# Shaping a minibinder for a DUF2383 protein

A leucine on one target helix, ringed by binder side chains, is the landmark of this site. The target is a DUF2383 domain-containing protein from Cupriavidus, and its partner is a 91-residue minibinder. All structures here are computed, and every change in binding is a model's judgement of the interface rather than a measurement.

Target sequence: MAKKKILLLNALIAASREGELGCRRAATAAANPHLKSVLTSRANAFAQAAYELQACLLELGEVPEALPQPAPGPAPAPQGIGKHSSDRSIVQAISKREHAVQRRYARALRTHVLGSRLRAVVRRQYRGVQLNHELFRVLRQQYRAPQERP

Starting binder: DIIELLQILQHLYQMGEYIKLKVKDKKLKKLAKKLIKLTDKYLDKGDEKALKKINPKVLKKFRKLMEKNGIDVSSSSSSFYSSEYIKVVLQ

A model of the two together, with the target as the first chain:
């Protein structure tokens, strides 16, 4: 039970660190200053989520056998985000990542491995993930071609 | 601006437990609790009417109450508040 809890938390930490890196690369590639700011803010939120989960492990007196590691199987690198990516394609790629992160948090909350206190922390982060998913859904709509808005 | 609203609500969730546990101002605690409830309705049920109740006047009142209590609402880098929350919740 304790080993499953540690593995679950480390998986969320790894996903958050990957999300941070992806959002920082996206912010660098984005042309629109507002989009750069939104992506930078999201990267900072991912970094803080990882920090909080690491602090949870330390406060519980847990000594993880494994440091944060990639999830089994290939973790998606930030796909489609390079120097020449358009802002529209960047928003699409980040929105797909946000959806995947949302599903990871929802899955973690369903497994019943977390104690009530730790579950409360993860649930609070999940609300932030839900809000970010909504934010990027709105951004995708704003980057749709104008002909789709009569 | 819906993007700005969503960003403020993200910050509210980060700060909400700190407000509940550490802040003594009853007006701020009540307003924060109300804003969280409205946001939960939006996220859980798609209740757009709940989100519309969080209008600019309500947000201005919330910001003034946060400032009165020495809390920086606009900072996503407030790792101090998160650390204090974690210590309290997990004791």

The binder's first two helices gather around that leucine, target Leu131, while helix 5 lies against target Ala55, Cys56 and Val121. Each design mutates the parent sequence, meaning the best one so far.

## Design 1

Is the L6R, K87N version expected to be a better binder than the starting sequence?

Prediction: No, a far poorer one. The model cannot place it reliably. Binder Leu6 rests on target Glu134 and Leu135, so arginine may bury a charge there, although the helix 5 mutation could also contribute.

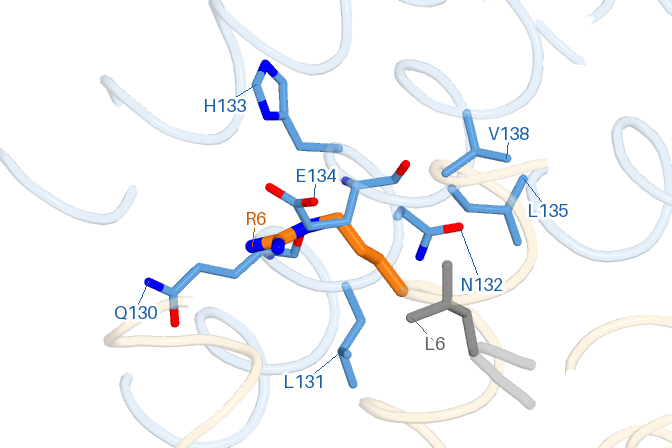
L6R, laid onto the parent's pose near target Leu131, Glu134 and Leu135, with the old side chain gray, the new one orange and target residues blue. Throughout, dashed lines are the polar contacts of just the one model drawn; the text goes by what most predictions agree on, which may be fewer bonds.

## Design 2

Do L6Y, S82D and L90E raise, lower or preserve predicted binding?

Prediction: They lower it sharply. No dependable pose emerges. In the parent, binder Ser82 hydrogen-bonds to target Glu52 and binder Leu90 lies against target Glu59, so the new acids may be repelled. Tyrosine also adds a hydroxyl near target Leu135.

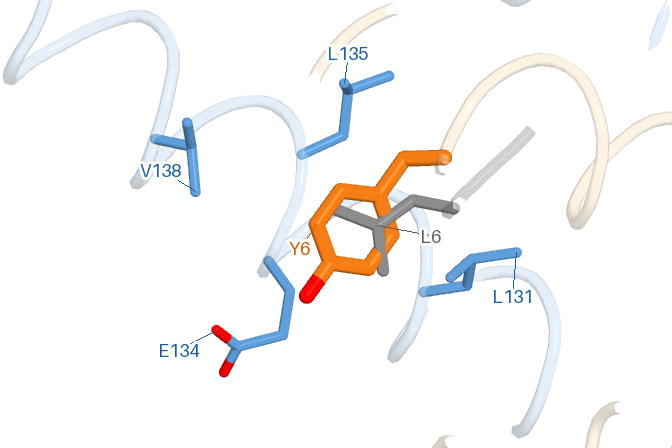
L6Y beside target Leu131, Glu134 and Leu135.

## Design 3

Does modelled binding improve with L9V and V89R?

Prediction: No, it declines steeply. Binder Val9 still reaches target Leu131, but binder Arg89 loses valine's backbone hydrogen bond to target Arg117, perhaps through repulsion between like charges. Binder Ser82 also releases target Glu52.

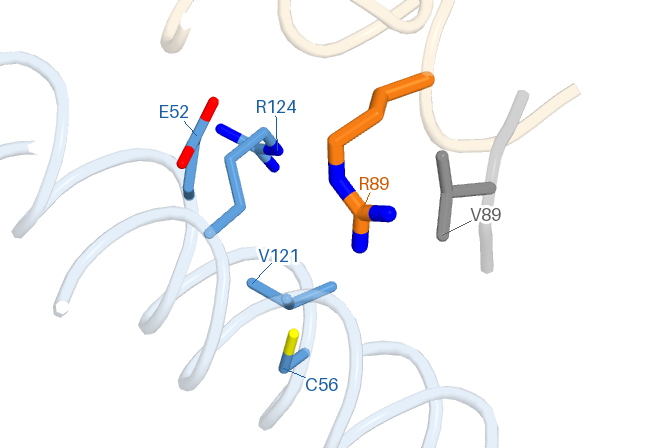
V89R, with the parent laid onto the new pose, near target Glu52, Cys56 and Val121.

## Design 4

Do Q10T, T39Y and Y42G make a better predicted binder than the parent sequence?

Prediction: No, the two are on par. Binder positions 10 and 42 lose hydrogen bonds to target Asn132 and Glu134, and position 39 leaves target Leu131. The pose shifts, and a new salt bridge from binder Asp44 to target Arg123 may compensate. The parent stays.

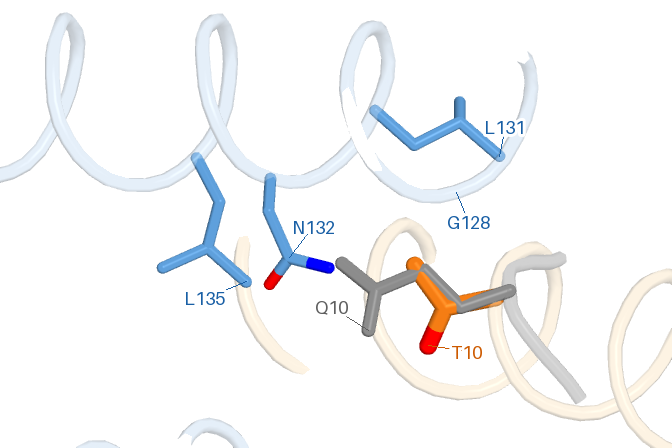
Q10T near target Leu131 and Asn132.

## Design 5

Is computed binding raised, lowered or preserved by L6F, Q10R and V88A?

Prediction: Raised. On helix 1, Phe6 keeps leucine's contacts and extends to target Leu131. Binder Arg10 retains the hydrogen bond to target Asn132, adds one to Ser41 and lies against Ala45. Binder position 88 has no lasting contact either way, so the greater reach of the other two is the likelier cause. All three mutations enter the parent sequence.

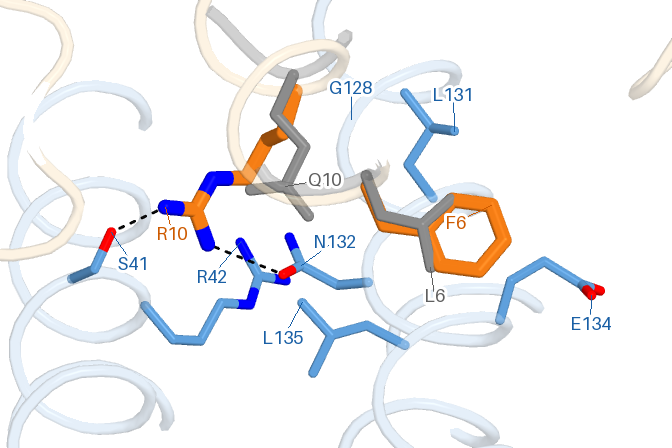
Q10R and L6F among target Ser41, Leu131, Asn132 and Leu135.

## Design 6

Compared with this new parent, do F6I and L90K improve predicted binding?

Prediction: No, it declines greatly. Binder Ile6 meets the same residues as phenylalanine. Binder Lys90, however, abandons leucine's seat on target Cys56, Glu59, Arg117 and Leu118, a spot that may need a nonpolar side chain.

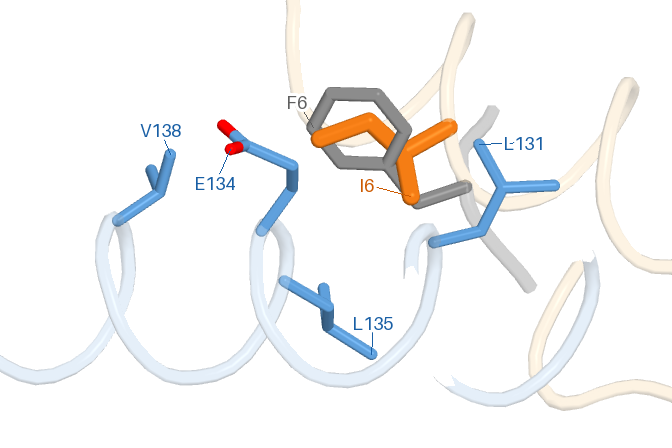
F6I beside target Leu131, Glu134 and Leu135.

## Design 7

Is the F6I, S76K version modelled as the better binder?

Prediction: No, it is much poorer. Binder Ile6 again keeps its neighbours, while loop residue 76 loses only a light touch on target Ser41 and Asn44. Both F6I designs separate binder Gln7 from target Leu135, suggesting that branched isoleucine replaces the flat ring badly, though it is never tested alone.

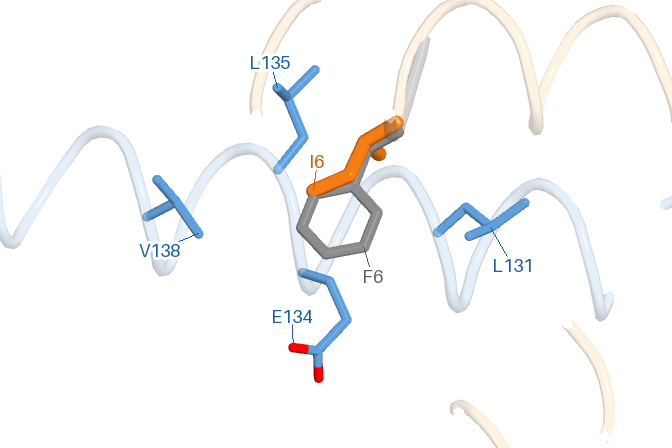
F6I near target Leu131, Leu135 and Val138.

## Design 8

Do F6W, Y13L and S76R strengthen, weaken or preserve expected binding?

Prediction: They weaken it. Binder Trp6 gains a hydrogen bond to target Asn132, but the pose shifts and binder Ile3 leaves target Leu135, Val138 and Leu139. The larger ring may be too bulky. Binder Leu13 also lacks tyrosine's contact with target Leu131, and binder Arg76 finds no steady partner.

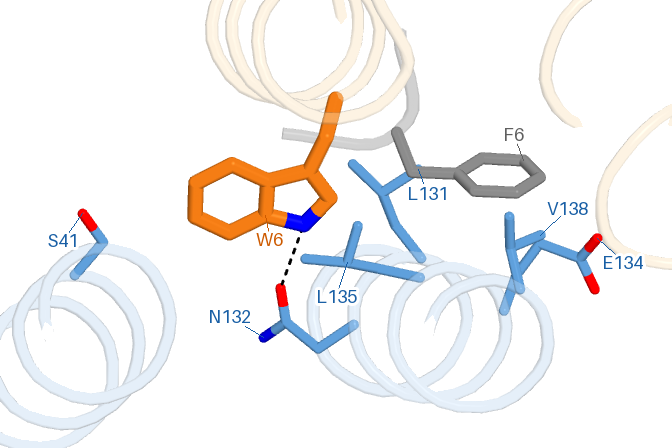
F6W among target Ser41, Leu131, Asn132 and Leu135.

## Design 9

Does predicted binding improve with S75P and S79F?

Prediction: Yes, it improves. The contacts do not explain why: in the binder's loop, position 75 keeps its backbone hydrogen bond to target Ser41, and position 79 still only grazes target Gln48. Proline might stiffen the loop. Both mutations are carried forward.

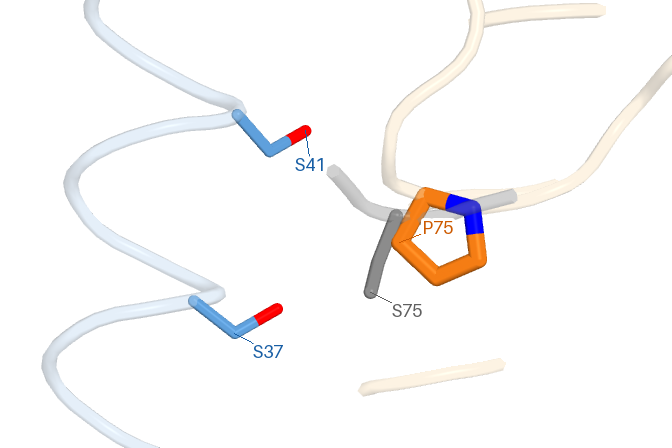
S75P near target Ser37 and Ser41.

## Design 10

Do R10K, F79I and F80G give a better modelled binder than the updated parent?

Prediction: No, a poorer one. Binder Lys10 hydrogen-bonds to target Asn132 but not Ser41, a span that may need arginine's broader head. In the binder's loop, Gly80 gives up the ring that covers target Gln48 and Tyr51, and Ile79 makes no lasting contact. New backbone hydrogen bonds nearby apparently fail to compensate.

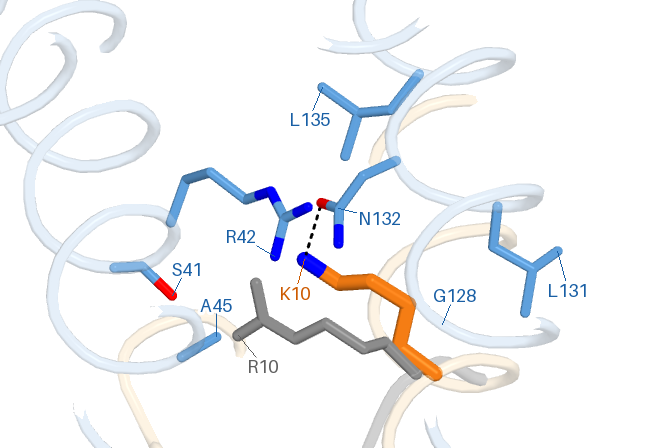
R10K among target Ser41, Leu131 and Asn132.

## Design 11

Is predicted binding raised, lowered or preserved by Y81E and V89W?

Prediction: Lowered. Binder Trp89 settles on target Val121, but binder Glu81 loses tyrosine's contact with target Arg124. An aromatic face may suit that arginine better than an opposite charge does. Contacts with target Tyr51 and Cys56 are lost too.

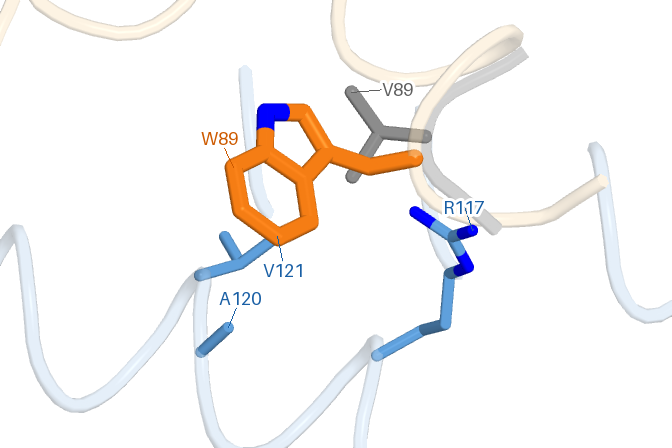
V89W near target Arg117, Ala120 and Val121.

## Design 12

Do Q14E, F80K and V89I improve computed binding?

Prediction: No, it declines. On helix 1, Glu14 loses glutamine's hydrogen bonds to target Glu52 and Arg124. Binder Lys80 leaves target Gln48 and Tyr51. These losses seem to outweigh a new backbone hydrogen bond between binder Ile89 and target Arg117.

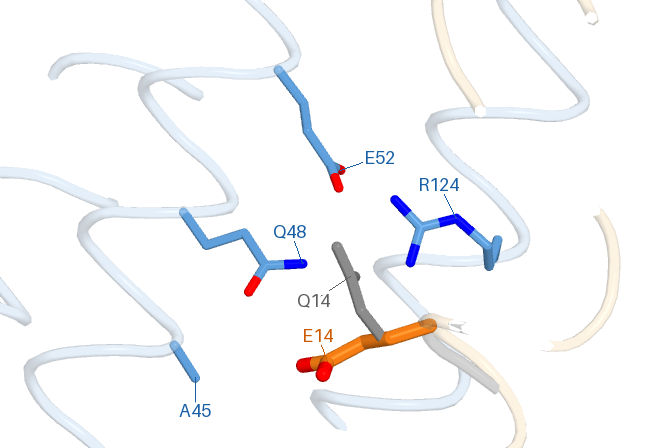
Q14E near target Gln48, Glu52 and Arg124.

## Design 13

Is the L43F, F80H, I86M version expected to be a better binder?

Prediction: No, it is poorer. On helix 2, Phe43 adds contacts with target Arg127 and Glu134. However, binder His80 loses target Gln48 and Tyr51, and binder Met86 loses target Cys56. Histidine may be too small and polar to stand in for phenylalanine.

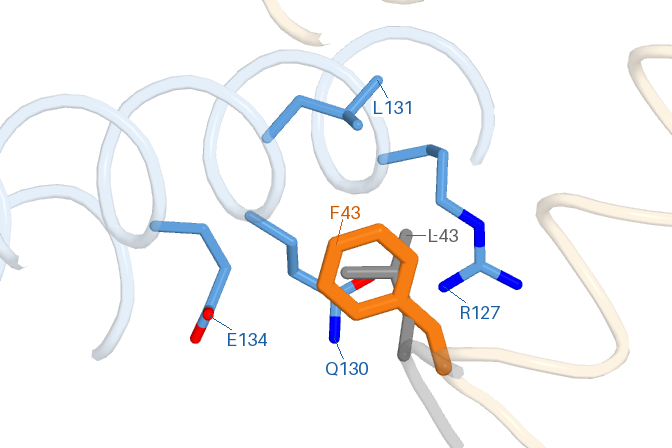
L43F among target Arg127, Gln130, Leu131 and Glu134.

## Design 14

Do F79H, S83H and I86W raise, lower or preserve modelled binding?

Prediction: They lower it. Both histidines merely brush the target. Binder Trp86, like methionine before it, keeps target Ala55 but loses Cys56, suggesting that compact isoleucine fits better. Binder Pro75 also loses its backbone hydrogen bond to target Ser41.

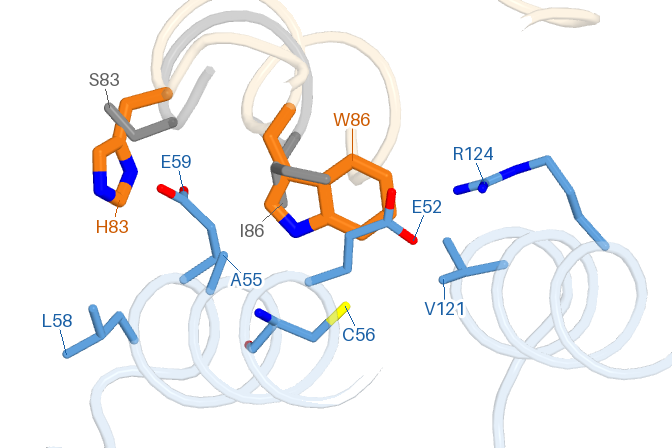
I86W and S83H near target Glu52, Ala55 and Cys56.

## Design 15

Is predicted binding improved by Q14W, L43H and K87R?

Prediction: No, it falls a long way. The pose is too uncertain to read new contacts. The mutations replace binder Gln14, which bridges target Glu52 and Arg124; binder Leu43, which covers target Gln130 and Leu131; and binder Lys87, beside target Glu59. Bulk at a polar bridge or polarity against leucine could be responsible.

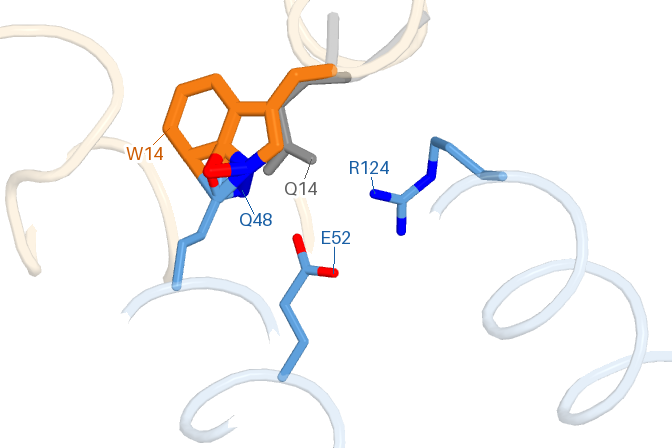
Q14W near target Gln48, Glu52 and Arg124.

## Design 16

Do Q14E and L21K make a better predicted binder than the parent sequence?

Prediction: No, a poorer one. Binder Glu14 again loses both hydrogen bonds, plausibly because glutamate cannot donate one to target Glu52 and repels it instead. As in design 12, binder Arg10 loses its bond to target Asn132. Binder Lys21, at a previously unengaged position, adds positive charge near target Arg117.

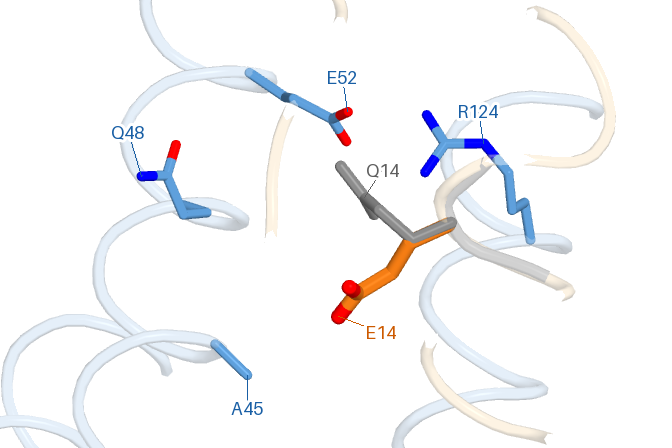
Q14E near target Ala45, Glu52 and Arg124.

## What this target wants

The best sequence is design 9, carrying L6F, Q10R, S75P, S79F and V88A. It is predicted to bind far better than the start, with a confidently modelled interface.

Final binder: DIIELFQILRHLYQMGEYIKLKVKDKKLKKLAKKLIKLTDKYLDKGDEKALKKINPKVLKKFRKLMEKNGIDVSPSSSFFYSSEYIKAVLQ

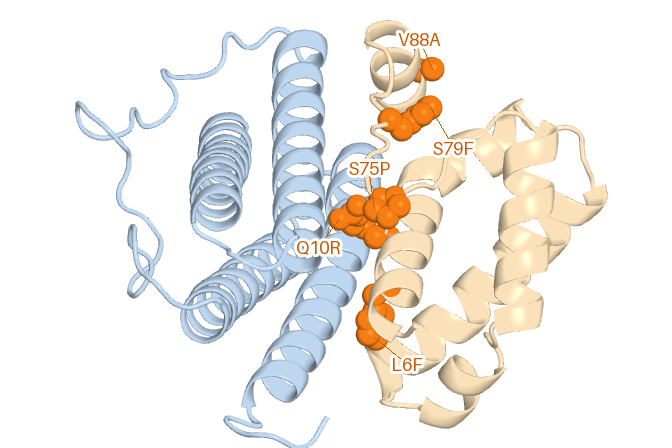
The final complex, with the target pale blue, the binder pale orange and side chains that differ from the start as orange spheres.

Because mutations always come in groups, preferences at single positions are inferences. The predictions favor a nonpolar binder face of Ile2, Ile3, Phe6, Leu9, Tyr13 and Leu43 over target Leu131, Leu135, Val138 and Leu139. Around it they favor polar bridges: binder Arg10 to target Ser41 and Asn132, and binder Gln14 to target Glu52 and Arg124. Binder Asp40 and Asp44, never varied, pair with target Arg127.

Further along the binder, the predictions favor Pro75 together with Phe79, aromatic rings at 80 and 81, and aliphatic Ile86 and Leu90 around target Cys56. They disfavor designs that replace binder Phe6 with isoleucine or tryptophan, enlarge position 86, put charge at 89 or 90, or bring an acid close to target Glu52.